# Nanobody variants against a TfoX N-terminal domain-containing protein

The target is a TfoX N-terminal domain-containing protein from Actinomycetota.

Target sequence: MMPKVSEEAIAEYDAVAAGLESAGVVRGSMFGMPCLKTGKKVLAGMFGDAMTFKLPPEPREKALALPGVEAFDPGMGRPMKEWVVIPLTQSAVWPDYAAEALEYVAG

Starting nanobody, numbered sequentially along the chain: QLQLVESGGGLVQAGGSLRLSCTASGSTAVMGWFRQGPGKEREFVASILTASGVTYYVDSVKGRFTISRDNAKNTLYLQMNSLKSEDTAVYYCAAAERETFWFEMHWGKGTRVTVSS

Folding the sequences together gives this model.
């Protein structure tokens, strides 16, 4: 059985994307995974039912203290620098971290 | 640096099947297929995460196409069944590496699929 993204996760992602539209954030896609971009730079994206965010050190450490949040590892046991993955169970914080990621990436 | 080599394209009658293959020269975090039909922009077809095996498909191919991977051979497959004329395109293998997952896509040269009525 192949895993699939839940409708709940997609709905929570859509709300985050809508909330950043006025700041010029646009939707993109990488290999069928929705992502959020400012200019050509990806600031966040869906990974399974979770969202990933590129964060500076202080917000990144704060996020990692939350239950279920980990350094983002798209495979093979080596995380991407500066990226965290925040599970659907913590989706209430997604809008705040998307705003942090936007500020960091836009710069 | 990462090399992607596709094969398996050809001419097939509508309703037929083809299997595309793509071998990667190095480690990937995600691999997938894109296609570009005549006069159209390149579009996403299907992808698979290397570690978890989670797959994604564009709606128009669900139930007809199956993406899979042989980890030992570092080879991606696309089984295309019930082919339609609208599936006619150059099919490109694509991949991203772990370090640049959101930033850099690597592309093969493409393999042509022509579906005749």
């Amino acid at each position: 059985m192949m895993p699939k993204v839940s409708e709940e996760a997609i709905a929570e992602y859509d709300a985050v994307a809508a909330g950043l539209e006025s700041a010029g954030v646009v939707r993109g896609s990488m290999f069928g995974m929705p992502c959020l971009k400012t200019g050509k730079k990806v600031l966040a994206g869906m990974f399974g039912d979770a969202m990933t965010f590129k964060l500076p050190p202080e917000p990144r450490e704060k996020a990692l203290a939350l239950p279920g949040v980990e350094a983002f590892d798209p495979g093979m046991g080596r995380p991407m620098k500066e990226w965290v993955v925040i599970p659907l169970t913590q989706s209430a914080v997604w809008p705040d971290y998307a705003a942090e990621a936007l500020e960091y990436v836009a710069g | 640096q990462l090399q992607l080599v596709e094969s398996g394209g050809g001419l097939v009658q509508a309703g037929g099947s083809l299997r595309l293959s793509c071998t990667a020269s190095g480690s990937t975090a995600v691999m997938g297929w894109f296609r570009q039909g005549p006069g159209k922009e390149r579009e996403f077809v299907a992808s698979i995460l290397t570690a978890s095996g989670v797959t994604y498909y564009v709606d128009s191919v669900k139930g007809r196409f199956t993406i899979s991977r042989d980890n030992a051979k570092n080879t991606l497959y696309l089984q295309m069944n019930s082919l339609k004329s609208e599936d006619t395109a150059v099919y490109y293998c694509a991949a991203a590496e772990r370090e640049t997952f959101w930033f850099e896509m690597h592309w093969g040269k493409g393999t042509r699929v022509t579906v005749s009525s």

All structures, and all gains, losses and ties in binding, are computed rather than measured.

## Around target F31

The first design carries S47→N + Y56→L. Binder S47 rests against target F31 and hydrogen-bonds to its backbone, while Y56 lies on target G32 and M33 and bonds to the G48 backbone. The design is a much poorer predicted binder than the starting nanobody, which remains the parent until a design improves on it. N47 keeps the serine's contacts, but L56 loses the hydrogen bond. That loss or crowding at position 47 could be responsible.

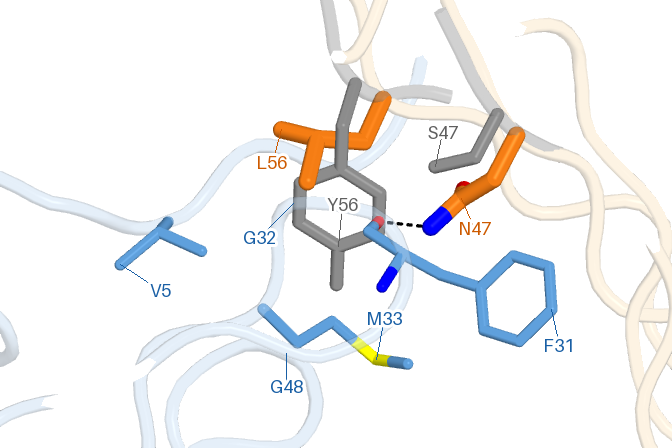
S47→N + Y56→L, with old side chains in gray, new ones in orange, and target residues including F31, M33 and G48 in blue. These views use one predicted model apiece and draw its polar contacts as dashes; the text counts only contacts that most of the models share.

V30→M + S47→W replaces binder residues that both touch target F31. The result is a far poorer predicted binder. It cannot be placed reliably on the target, perhaps because the larger side chains leave F31 too little room.

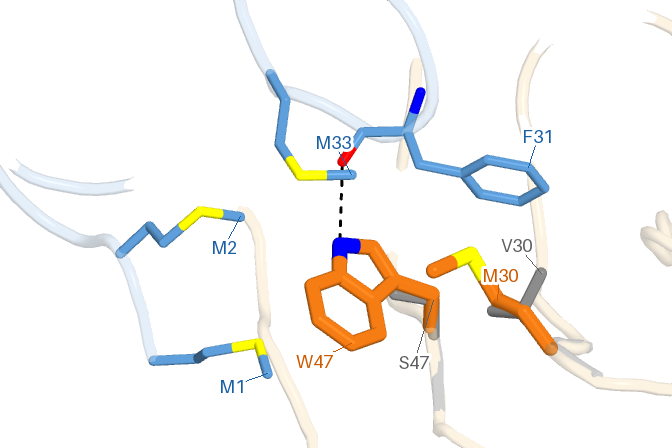
V30→M + S47→W with target M1, M2, F31 and M33, the parent superposed.

## The binder's CDR3 loop

In R98→Q + W102→V, the original arginine meets target P74 and R78. The tryptophan fills a pocket lined by target M30, M33, C35, V42, G45, F72 and W83, and hydrogen-bonds to target T52. This design is a much poorer predicted binder. Q98 has no stable partner and V102 reaches only target V42, suggesting an underfilled pocket, although either mutation may contribute.

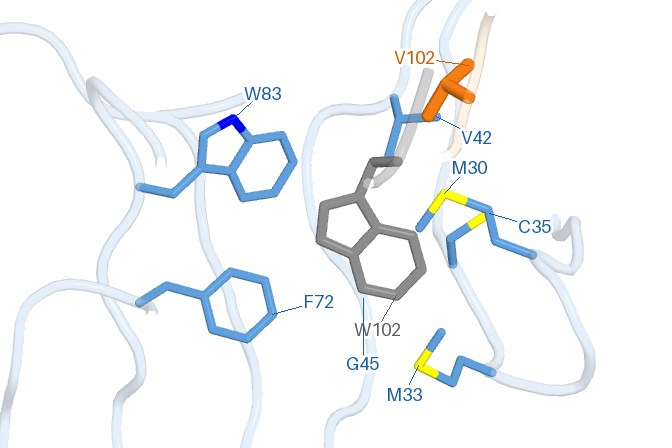
W102→V among target residues including M33, V42, F72 and W83.

F103→E replaces a ring that leans on target M80. It gives a better predicted binder and becomes the parent. E103 forms a salt bridge with target K54, which apparently outweighs the loss of the ring and of binder Y56's hydrogen bond to target G48.

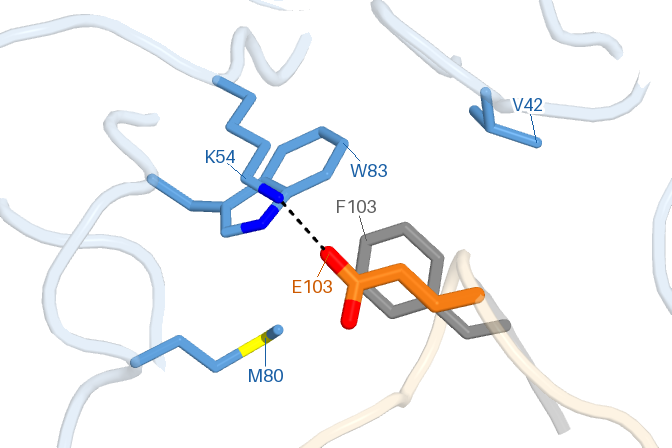
F103→E with target V42, K54, M80 and W83.

## The surface around target F31, M33 and F47

S47→D changes only the serine bonded to the backbone of target F31. A far poorer predicted binder results, with no dependable binding geometry. Aspartate is larger and, when charged, cannot donate a side-chain hydrogen bond; burying it beside a phenyl ring is probably costly.

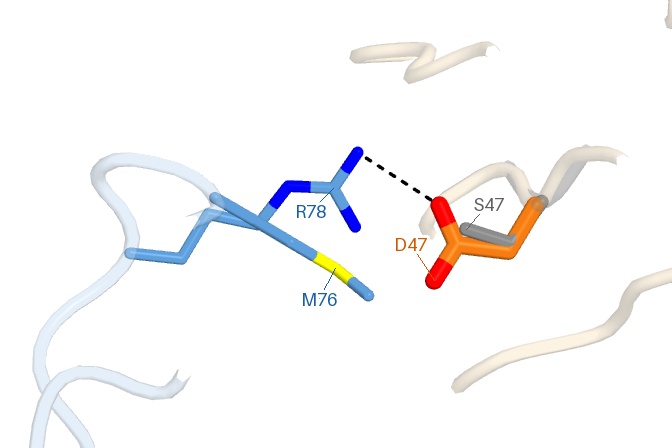
S47→D with target M76 and R78, the parent superposed.

Y56→F + F101→T alters the tyrosine on target M33 and a phenylalanine set among target M33, F47, F72, P74 and M80. The pair makes a much poorer predicted binder. Its placement is uncertain, so contacts cannot explain the result, though threonine seems too small and polar for this hydrophobic patch.

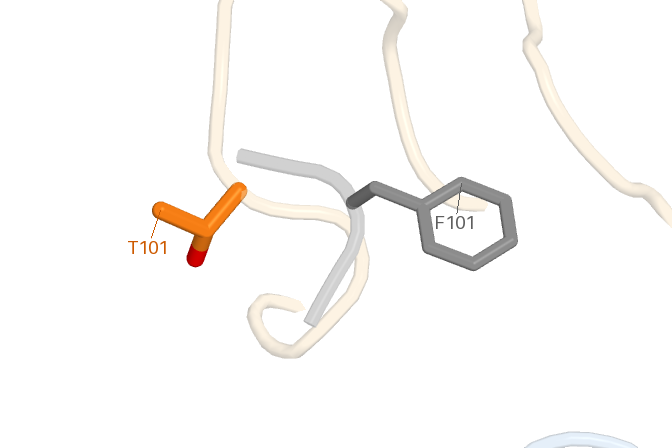
F101→T with the parent superposed and no target residue near enough to draw.

Y56→W + F101→Y enlarges the same side chains, both of which touch target M33. This too is a far poorer predicted binder. W56 spreads over target G32, M33 and P34, whereas Y101 retains only target F47 and F72. The wider contact at 56 apparently cannot offset looser packing around binder positions 101 and 102.

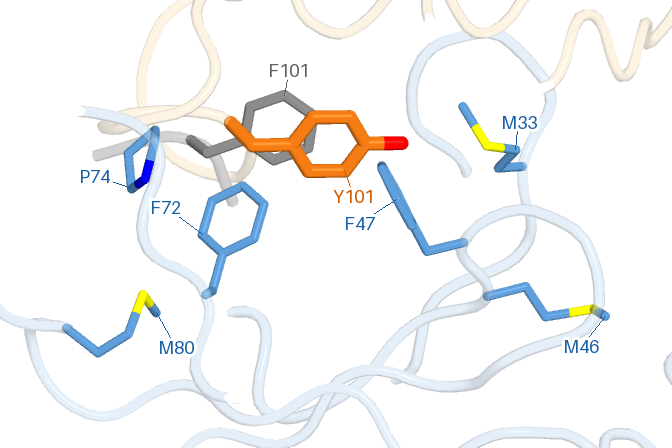
F101→Y with target residues including M33, F47, F72 and P74.

L49→D + T55→I exchanges a leucine touching target F47 and a threonine with no consistent partner. Relative to the parent, it is a much poorer predicted binder. No clear binding arrangement emerges; a carboxylate facing the aromatic target F47 is a plausible cause, but is not tested alone.

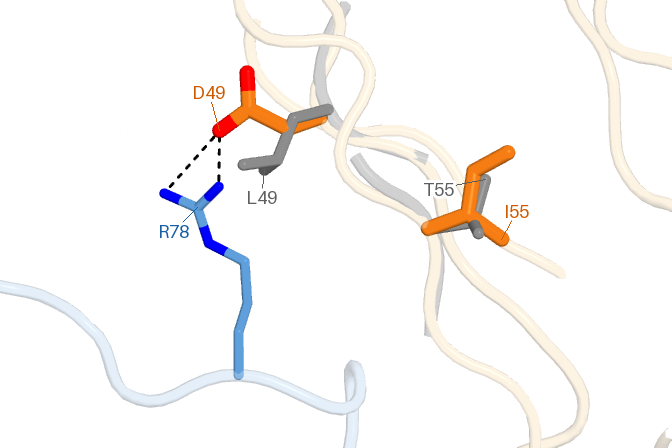
L49→D + T55→I with target R78, the parent superposed.

F101→Y alone adds a hydroxyl to the ring that touches target M33, F47, F72, P74 and M80. The design is a far poorer predicted binder. Y101 keeps all those neighbours except F47, a modest change for so large an effect. The nonpolar site may have no way to satisfy a buried hydroxyl.

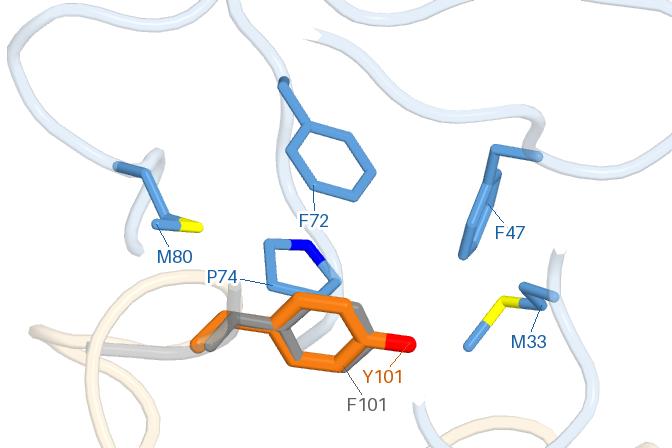
F101→Y among target M33, F47, F72, P74 and M80.

## The hydrophobic pocket and its surroundings

W102→M substitutes a flexible chain for the indole that occupies the pocket and bonds to target T52. It yields a much poorer predicted binder. M102 touches only target V42 and W83, and the hydrogen bond disappears. Hydrophobicity alone seems insufficient without the indole's breadth and NH group.

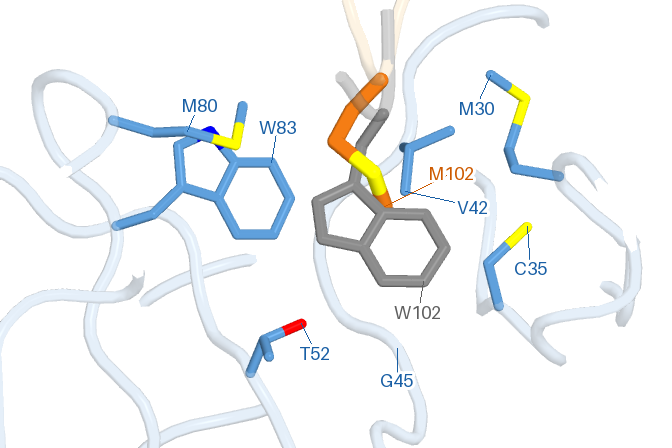
W102→M with target residues including C35, V42, T52 and W83.

G32→M + A95→H enlarges small binder residues that just graze target F31. The outcome is a far poorer predicted binder, whose position on the target is unresolved. The added bulk may obstruct the space for F31 or disturb the nanobody's own packing.

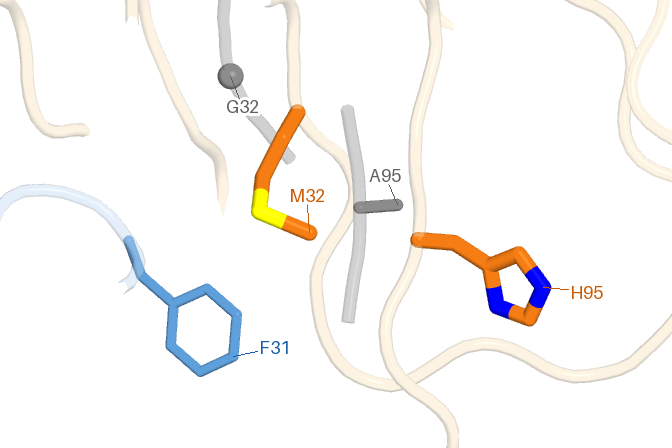
Binder G32→M + A95→H with target F31.

L49→W + E103→Y places aromatics where the parent touches target F47 and pairs with target K54. It is a much poorer predicted binder. W49 adds target M33 and P74, but Y103 finds no lasting partner, and binder W102 loses target G45 and M46. The missing salt bridge and altered pocket packing may both matter.

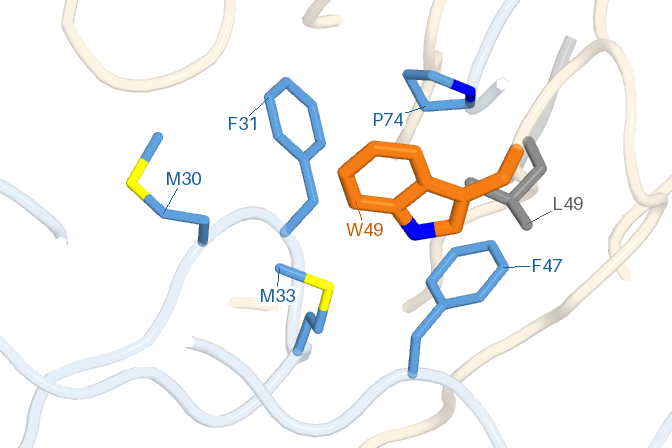
L49→W with target M30, F31, M33, F47 and P74.

V30→A + W102→V shrinks both the valine against target F31 and the tryptophan in the pocket. Together they make a far poorer predicted binder. The modelled complex is too uncertain to interpret, but the outcome agrees with the other replacements of binder W102.

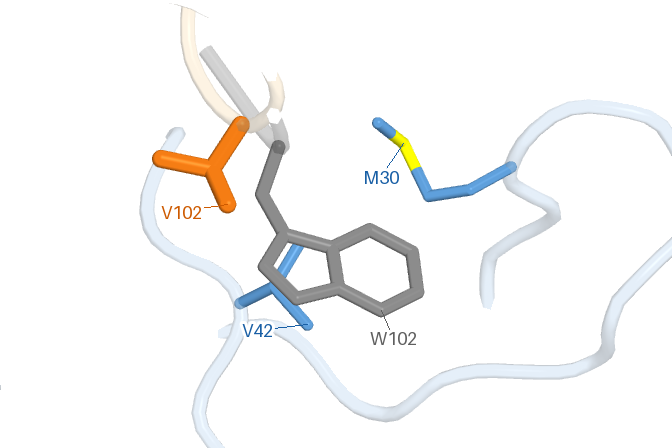
W102→V with target M30 and V42, the parent superposed.

## Target F31 and the loop from P74 to R78

S27→Y + M31→V changes binder residues that brush target M76 and F31, respectively. The design is a comparable predicted binder and is not carried forward. Y27 settles against target M76 while V31 stays marginal, and small gains and losses elsewhere may cancel.

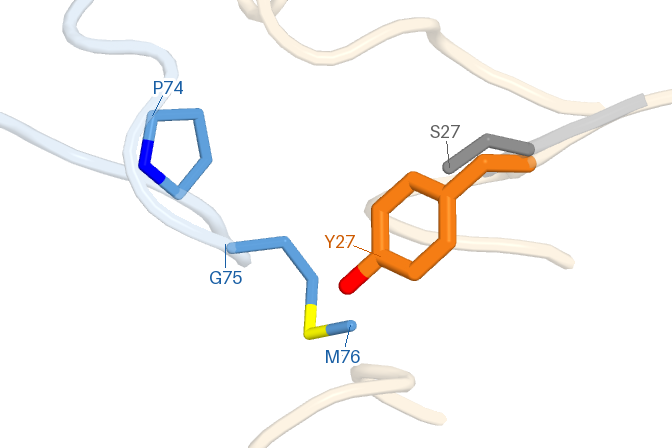
S27→Y with target P74, G75 and M76, the parent superposed.

S47→L puts a hydrocarbon in place of the hydroxyl bonded to target F31. This is a much poorer predicted binder. L47 still touches F31 but lacks the hydrogen bond, and binder F44 loses target F31 and G32. Every larger residue tried at 47 accompanies a large decline, even asparagine with the bond intact, so small size probably matters too.

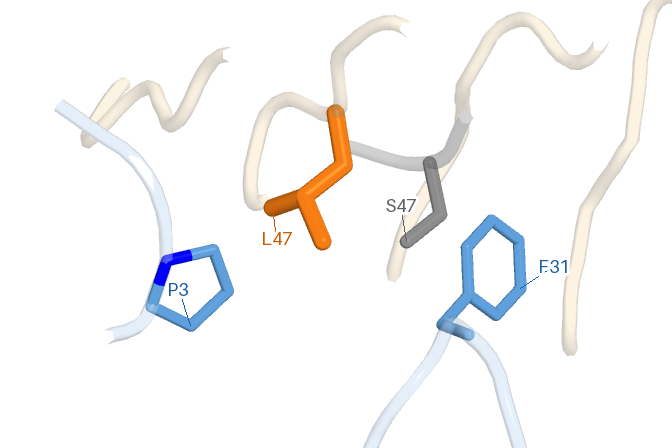
S47→L with target P3 and F31.

A96→Q + R98→P replaces an alanine on target F31 and an arginine that lies along target P74, M76 and R78, bonding to the R78 backbone. A better predicted binder results, and both mutations pass into the parent. Q96 keeps target F31, P98 rests on target M76, and binder S27 gains a hydrogen bond to target R78. Removing repulsion between the arginines or stiffening the loop may help, although neither mutation is isolated.

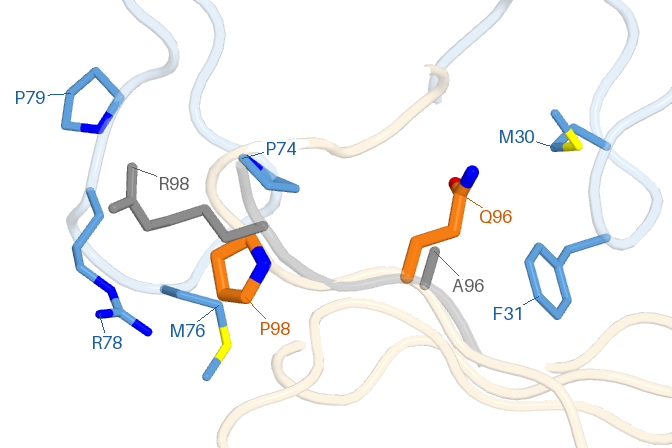
A96→Q + R98→P with target residues including F31, P74, M76 and R78.

S52→F + Q96→A changes a binder serine with no regular contact and restores alanine beside target F31. This design is a better predicted binder and becomes the parent. F52 reaches target M2, F47, P74 and G75, while A96 only skims F31. The added hydrophobic packing is the likelier cause, though the reversion may contribute.

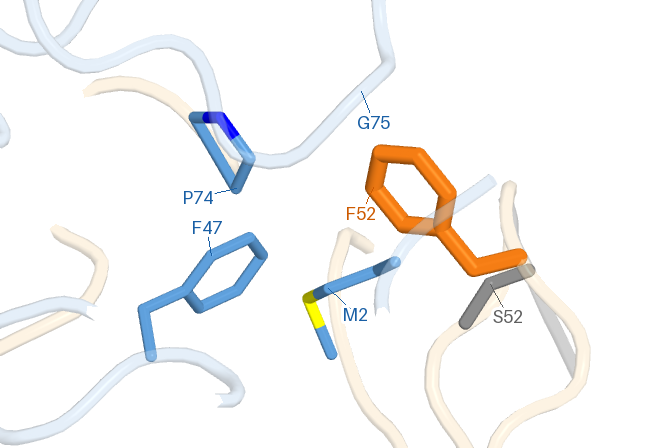
S52→F with target M2, F47, P74 and G75.

S27→E + T28→N alters the serine bonded to target R78 and a threonine at the fringe of target M76. It is neither a better nor a poorer predicted binder, and the parent is retained. E27 touches target M76 and forms a salt bridge with R78, while N28 remains peripheral. The charge pair may be worth little more than the hydrogen bond it replaces.

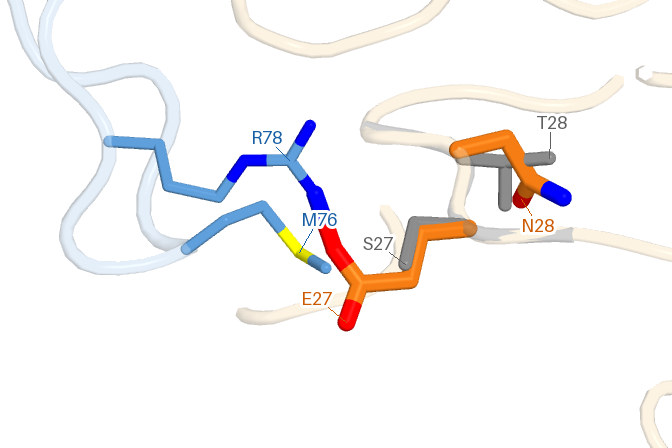
S27→E + T28→N with target M76 and R78.

## The whole interface

The best design carries S52→F + R98→P + F103→E. It is a far better predicted binder than the starting nanobody, and its interface is modelled with confidence.

Final sequence: QLQLVESGGGLVQAGGSLRLSCTASGSTAVMGWFRQGPGKEREFVASILTAFGVTYYVDSVKGRFTISRDNAKNTLYLQMNSLKSEDTAVYYCAAAEPETFWEEMHWGKGTRVTVSS

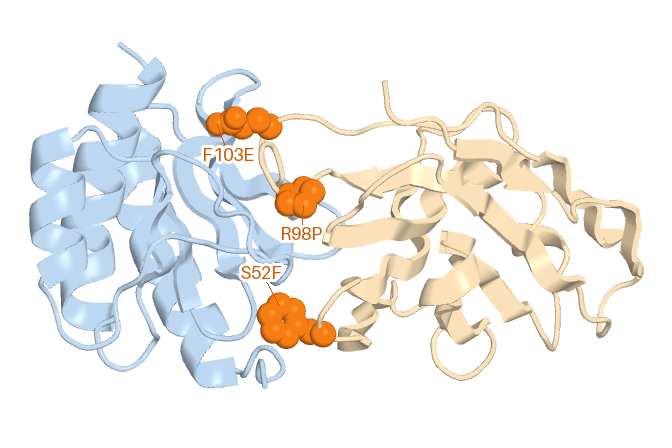
The final complex, with the target in pale blue, the binder in pale orange, and the side chains from S52→F + R98→P + F103→E as orange spheres.

The predictions favor a closely fitted hydrophobic core. Binder W102 fills the pocket and bonds to target T52, while F101 offers a nonpolar ring to target M33, F47, F72 and P74. Target F31 sits among binder V30, F34, F44, A94 and M105, with a small hydrogen-bonding serine at binder position 47.

Around this core, they favor glutamate at binder 103, opposite target K54. Less directly, paired mutations support leucine at 49 and phenylalanine at 52 against target F47, and uncharged proline at 98 near target R78. Binder position 27 appears tolerant, but added contacts there bring no evident gain.

The predictions argue against a smaller side chain at 102, a hydroxyl at 101, bulk or charge at 47 and, more tentatively, an acid at 49 or crowding of the space that receives target F31.